# Tuning a nanobody against a DUF4926 protein

The target is a bacterial DUF4926 domain-containing protein.

Target sequence: MIQIHDYVAILEDIENTPVTRGTTGTVVSKLSDTHLLVEFSDSEGQVYEQIPIHRNNLLVLHQITEDLEVG

Starting nanobody, numbered sequentially along the chain: EVQLLESGGGEVQPGGSLRLSCAASGFTSGISVYSWYRQAPGKQREWVSTITNEGLPEYAESVKGRFTISRDNAKNTLYLQMSSLRAEDTAVYYCAKMEIGEDDLNPGELKYYWGQGTLVTVKP

This is the structural model for those sequences.
């Protein structure tokens, strides 16, 4: 269900990282049937982490693609 | 237990190339993802590139097209080929390994290993 490019929220803190419950990120790769690589950016758009995260620790926030956007 | 050793840093002229290596030793289990980070004097640590266990690379926008990450799974070695180097690439480069344990009730446990860094200096 979770797809590459999905915008997601973290449901539980990730130990030893700055990523906590409610932090948002973007799925950038599928690592296995259970884990995805998620990219996290700061408020200025700078990527500060890419972290493997179990799919059960992710909530998809928005799956509407950019197919309706002109730009 | 897991040790990461970077090498290949040094001084280079603008436009030059360097290849960094990161040799991983020790026991590894679970899903492993390797990354390069860098930290220039007076700046925050910056993510540079990540390569997945399947070999899929990702790059920061600032290095895309100039840097290539790769891994040799047989040797447990990670590489960063840097080309078209610029003064702003001057930094200590760190190899990082992120390893997740088995898929169990505590999926947030992340084993996070860092090397001690290798200095890259791009002369003005």
């Amino acid at each position: 269900m979770i797809q590459i490019h999905d915008y997601v929220a973290i449901l539980e803190d990730i130990e030893n990282t700055p990523v906590t419950r409610g932090t948002t990120g973007t799925v950038v790769s599928k690592l296995s049937d259970t884990h995805l690589l998620v990219e996290f950016s700061d408020s200025e758009g700078q990527v500060y982490e890419q972290i493997p995260i179990h799919r059960n620790n992710l909530l998809v926030l928005h799956q509407i693609t950019e197919d309706l956007e002109v730009g | 237990e897991v040790q990461l050793l970077e090498s290949g840093g040094g001084e280079v002229q603008p436009g030059g190339s360097l290849r960094l290596s990161c040799a991983a030793s020790g026991f590894t289990s679970g899903i492993s993802v390797y990354s390069w980070y860098r930290q220039a004097p007076g700046k925050q640590r910056e993510w540079v590139s990540t390569i997945t266990n399947e070999g899929l690379p990702e790059y920061a926008e600032s290095v895309k097209g100039r840097f290539t990450i790769s891994r040799d799974n047989a040797k447990n070695t990670l590489y960063l080929q840097m080309s078209s180097l610029r003064a702003e690439d001057t930094a200590v480069y760190y190899c990082a390994k992120m390893e997740i344990g088995e898929d169990d009730l505590n999926p947030g446990e992340l084993k996070y290993y860092w090397g001690q860094g290798t200095l890259v200096t791009v002369k003005p």

Every structure and outcome here is computed, and none comes from a measurement.

## Candidate 1

Q: In the binder's CDR3 loop, L110 grazes target I14, T17 and I51. Would L110→P be a step backward?

A: Yes, predicted binding worsens. No reliable pose emerges. Proline restricts the backbone and lacks an amide hydrogen, either of which may disturb this loop.

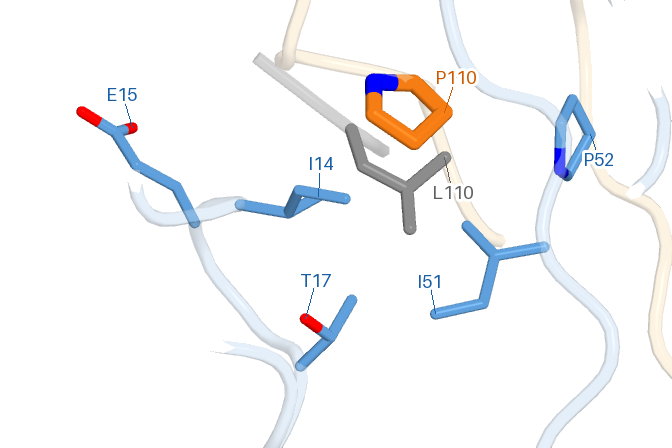
L110→P near target I14, T17 and I51, with the old side chain gray, the new one orange and target residues blue. These views use one predicted model apiece and draw its polar contacts as dashes; the text counts only contacts that most of the models share.

## Candidate 2

Q: Binder T50 brushes target L37 and Q50, binder E58 rests against target Q50, and binder Y112 hydrogen-bonds to target E49. Is predicted binding lost with T50→D, E58→Y and Y112→S?

A: Yes, modelled binding declines. The binder cannot be placed with confidence. Serine may be too short to reach target E49, but any of the three substitutions could be responsible.

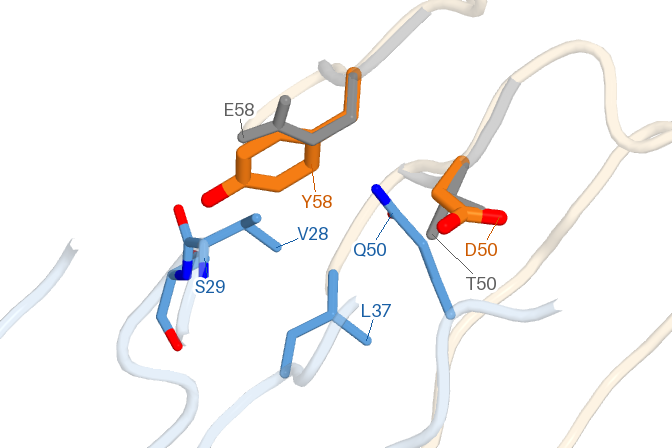
T50→D and E58→Y, overlaid on the earlier pose near target V28, L37 and Q50.

## Candidate 3

Q: Binder D103 and G108 have no steady partners, while L110 skims target I14, T17 and I51. Do D103→K, G108→H and L110→Y reduce predicted affinity?

A: Yes, computed affinity decreases. There is no dependable pose to inspect, though tyrosine might be too bulky for the leucine's spot.

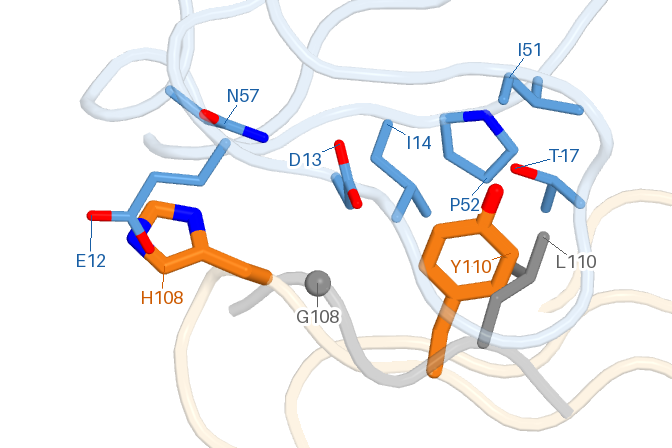
L110→Y and G108→H near target E12, I14, T17 and I51.

## Candidate 4

Q: Binder V33, in CDR1, sits against target L31 and P52, while binder D103 and G108 make no lasting contact. Can I order V33→L, D103→T and G108→H and expect to keep binding?

A: No, binding is predicted to drop. The pose is uncertain, so contacts cannot explain why. Candidate 3 shares G108→H, but neither tests it alone.

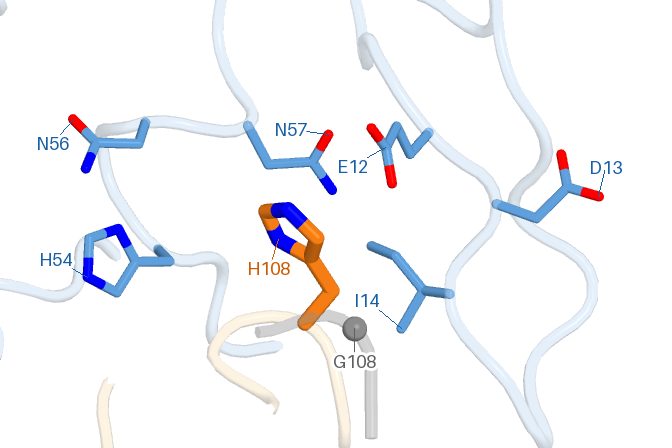
G108→H near target E12, D13, I14 and N57.

## Candidate 5

Q: Binder I31 grazes target L31 and S32, binder T50 brushes target L37 and Q50, and binder E109 has no steady partner. Would I31→L, T50→S and E109→N be a step backward?

A: Yes, modelled binding worsens. These fairly mild substitutions leave no convincing pose, and the cause is unclear.

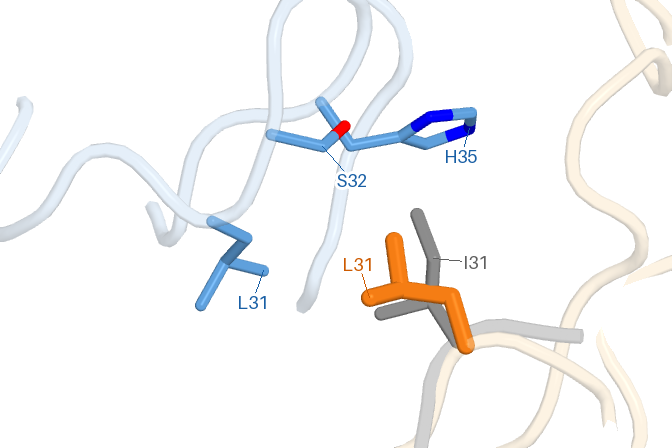
Binder I31→L near target L31, S32 and H35.

## Candidate 6

Q: Binder I31 lightly touches target L31 and S32. Is predicted binding lost with I31→V alone?

A: No, it is predicted to stay about the same. Valine keeps both faint contacts, suggesting that isoleucine's extra carbon adds little. The starting sequence remains the best design so far.

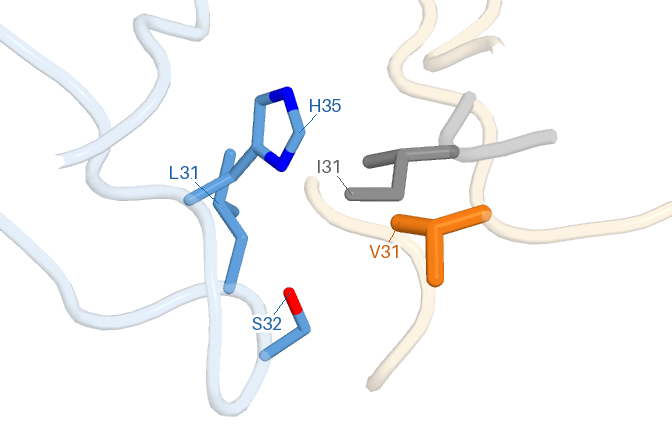
Binder I31→V near target L31, S32 and H35.

## Candidate 7

Q: Binder T52, in CDR2, leans on target L31. In CDR3, M98 covers target I51 and P52, and binder E109 has no steady contact. Do T52→H, M98→Q and E109→K reduce predicted affinity?

A: No, computed affinity increases, and all three carry forward. The histidine stays against target L31 and adds a hydrogen bond to target S29. The glutamine keeps target P52 and hydrogen-bonds to the backbone of target Q50, while the lysine just reaches target E15. The added bonds may help, as may a positive charge facing an acidic target, but their effects cannot be separated.

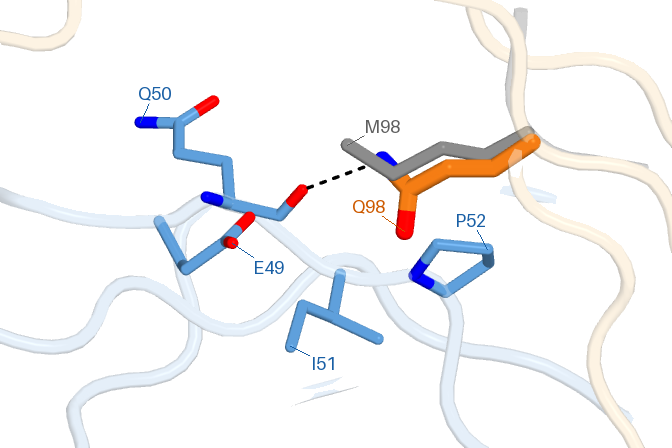
M98→Q near target Q50, I51 and P52.

## Candidate 8

Q: Binder H52 engages target S29 and L31, while binder N106 and K109 graze target E12 and E15, respectively. Can I order H52→T, N106→D and K109→E and expect to keep binding?

A: No, predicted binding falls far below the best design so far. No trustworthy pose remains. Plausibly, the new acids repel the target's glutamates, and threonine cannot match histidine's reach.

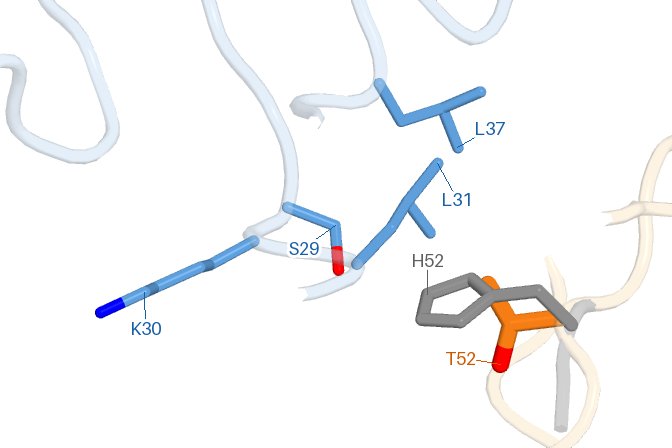
H52→T near target S29, L31 and L37.

## Candidate 9

Q: Binder E102 brushes target S32, and binder P107 rests on target H54 and N57. Binder Y112 lies against target N16, T17 and E49, hydrogen-bonding to the last. Would E102→D, P107→S and Y112→R be a step backward?

A: No, the prediction is a step forward, and all three are kept. The serine retains proline's packing and hydrogen-bonds to target E12 and, through its backbone, target N57. The arginine forms a salt bridge with target E49, while the aspartate has no steady partner here.

Elsewhere, binder T50 gains a hydrogen bond to target Q50 and binder I100 meets target L31, though binder I31 and V33 lose some packing. The new polar contacts probably outweigh those losses.

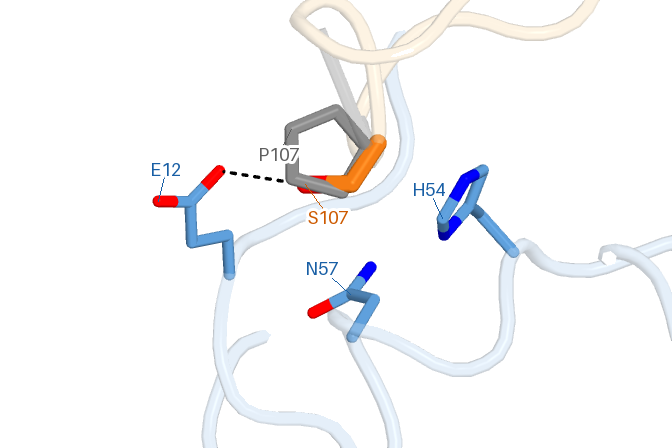
P107→S near target E12, H54 and N57.

## Candidate 10

Q: Binder E54 has no steady contact, binder S107 engages target E12, H54 and N57, and binder G108 hydrogen-bonds backbone to backbone with target E15. Is predicted binding lost with E54→L, S107→R and G108→K?

A: Yes, modelled binding declines sharply. The complex has no reliable pose. Positive charge might seem suited to this acidic patch, but long side chains may prevent the close approach that backbone hydrogen bonds need.

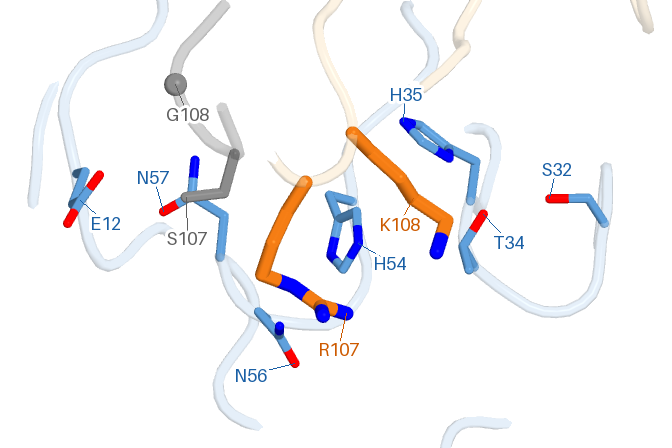
G108→K and S107→R, overlaid on the earlier pose near target E12, H54 and N57.

## Candidate 11

Q: Binder G101 makes glancing contact with target H35. Does G101→H reduce predicted affinity?

A: No, computed affinity increases, making this the best design so far. Histidine also only grazes target H35, so the contacts do not explain the gain. Replacing flexible glycine might steady CDR3.

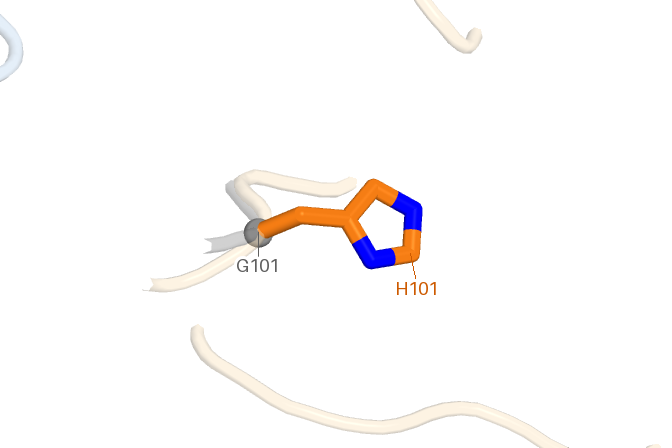
G101→H, with no target residue close enough to draw.

## Candidate 12

Q: Binder P57 has no steady partner, binder Q98 sits on target P52, and binder K109 brushes target E15. Can I order P57→L, Q98→F and K109→R and expect to keep binding?

A: Yes, binding is predicted to improve, and all three carry forward. The new leucine finds no partner, but the phenylalanine covers target I51 and P52, and the arginine settles against target E15. Binder E58 also meets target V28, and the backbone of binder L110 hydrogen-bonds to target E15. An aromatic ring plausibly suits that nonpolar isoleucine and proline pair, although its contribution is not isolated.

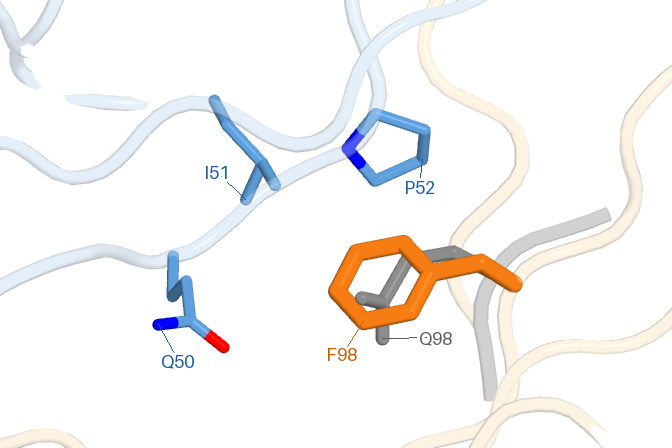
Q98→F near target Q50, I51 and P52.

## Candidate 13

Q: Binder I31 skims target L31 and S32, binder S35 grazes target Q50, and binder I100 nestles against target L31, H35 and P52. Would I31→Y, S35→H and I100→N be a step backward?

A: Yes, a large one in predicted binding. No convincing pose is found. Polar asparagine may suit the largely nonpolar patch poorly, and the two new rings could crowd the interface.

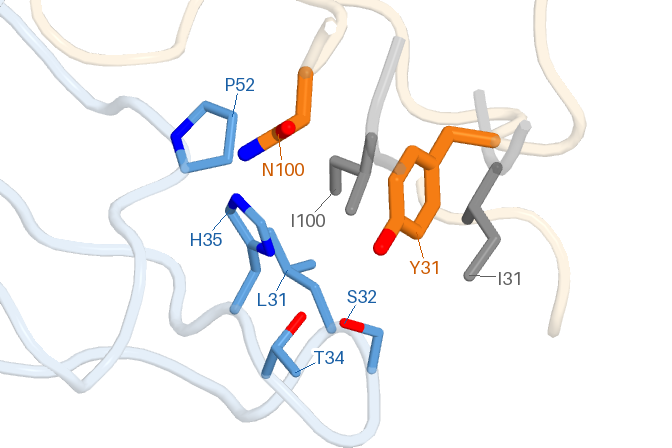
I100→N and I31→Y, overlaid on the earlier pose near target L31, H35 and P52.

## Candidate 14

Q: Binder H52 and R109 press against target L31 and E15, respectively, while binder H101 grazes target H35. Is predicted binding lost with H52→T, H101→D and R109→K?

A: Yes, computed binding declines steeply. The pose shifts, leaving the threonine only brushing target L31 and the aspartate and lysine without steady contacts. Binder W47 loses its hydrogen bond to target Q50, and binder I100 leaves target L31. Some new packing appears elsewhere, apparently too little to compensate.

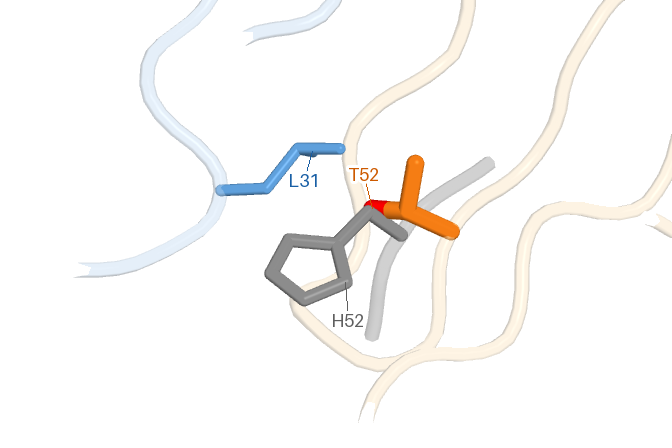
H52→T beside target L31.

## Candidate 15

Q: Binder L56 brushes target S29, and binder F98 covers target I51 and P52. Binder L110 contacts that same pair plus target I14, and its backbone hydrogen-bonds to target E15. Do L56→G, F98→T and L110→F reduce predicted affinity?

A: Yes, modelled affinity decreases greatly. The glycine makes no steady contact, and the threonine loses target I51. The new phenylalanine gains target T17 but gives up target P52 and the backbone bond. This nonpolar patch seems sensitive to side-chain size and shape.

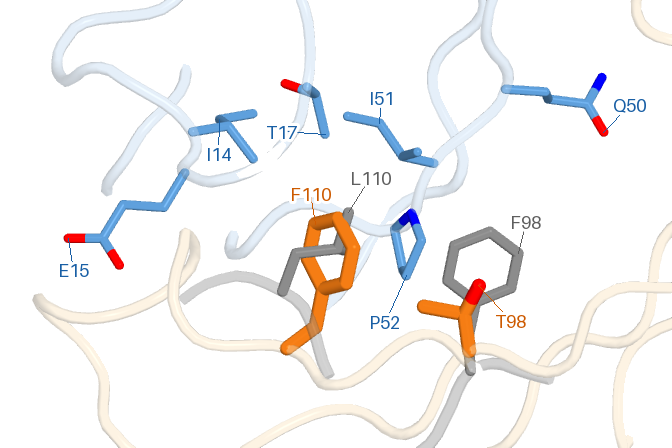
L110→F and F98→T near target I14, T17, I51 and P52.

## Candidate 16

Q: Binder E58 rests on target V28, binder D104 grazes target H54, and binder R112 forms a salt bridge with target E49. Can I order E58→G, D104→T and R112→K and expect to keep binding?

A: No, predicted binding drops sharply. Lysine preserves the salt bridge, but the other two positions lose their contacts. Binder Y37 and W47 also lose hydrogen bonds to the backbone of target Q50 and V47, respectively. A looser fit along the framework may explain the drop.

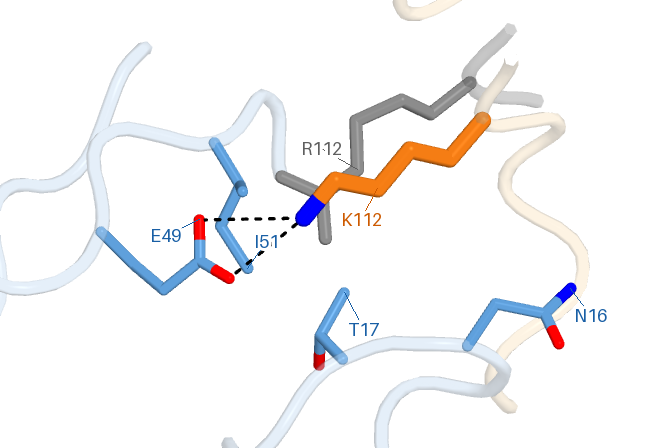
R112→K near target N16, T17 and E49.

## Candidate 17

Q: Binder L110 lies against target I14, I51 and P52, with a backbone hydrogen bond to target E15. Would L110→M be a step backward?

A: Yes, predicted binding worsens. Methionine keeps only target I14 and I51. Binder S107 and G108 lose their hydrogen bonds, although binder R112 gains one to the backbone of target N16. Leucine's branched shape may help seat this whole stretch of loop.

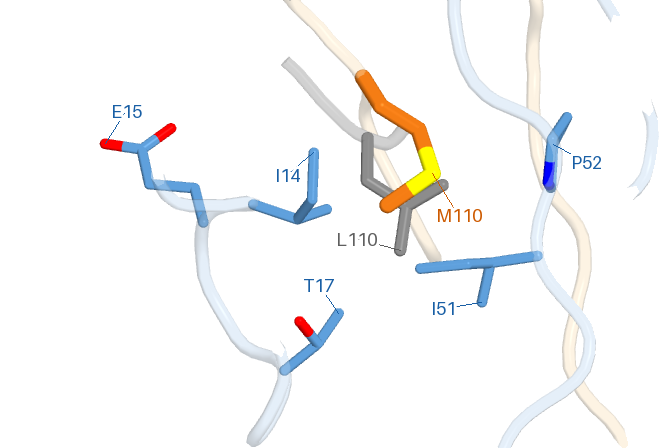
L110→M near target I14, E15, I51 and P52.

## What this target wants from a binder

Candidate 12 is the best overall, with far better predicted binding than the start and a confidently modelled interface. It carries T52→H, P57→L, M98→F, G101→H, E102→D, P107→S, E109→R and Y112→R.

Final sequence: EVQLLESGGGEVQPGGSLRLSCAASGFTSGISVYSWYRQAPGKQREWVSTIHNEGLLEYAESVKGRFTISRDNAKNTLYLQMSSLRAEDTAVYYCAKFEIHDDDLNSGRLKRYWGQGTLVTVKP

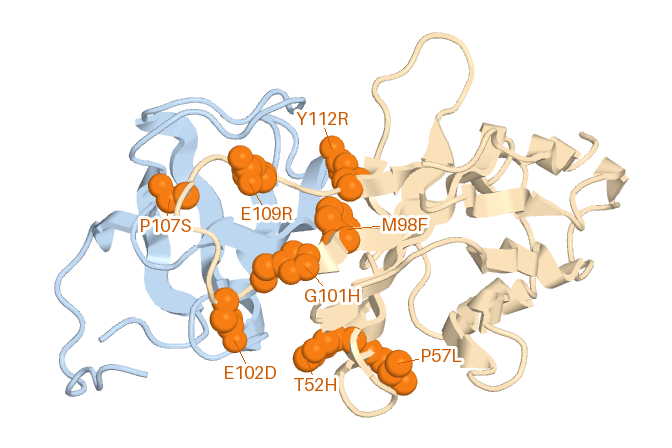
The final complex, with the target pale blue, the binder pale orange and side chains that differ from the start as orange spheres.

The predictions favor a nonpolar center, with binder F98, I100 and L110 gathered around target P52 and together reaching target I14, L31 and I51. Binder V33 and H52 add packing against target L31. Leucine at 110 has direct support, since it beats both proline and methionine in single substitutions. Histidine at 101 likewise beats glycine, despite little contact.

Around that center, they favor arginines at binder 109 and 112 facing target E15 and E49, and small residues at binder 107 and 108 that hydrogen-bond to the target's loops. The unchanged framework residues Y37, R45 and W47 supply aromatic packing, hydrogen bonds and a salt bridge along target V47 to Q50.

They argue against bulk at binder 107 and 108, acids at 106 and 109, and small or polar replacements in the nonpolar center. Those warnings come from combined substitutions, so each remains an inference.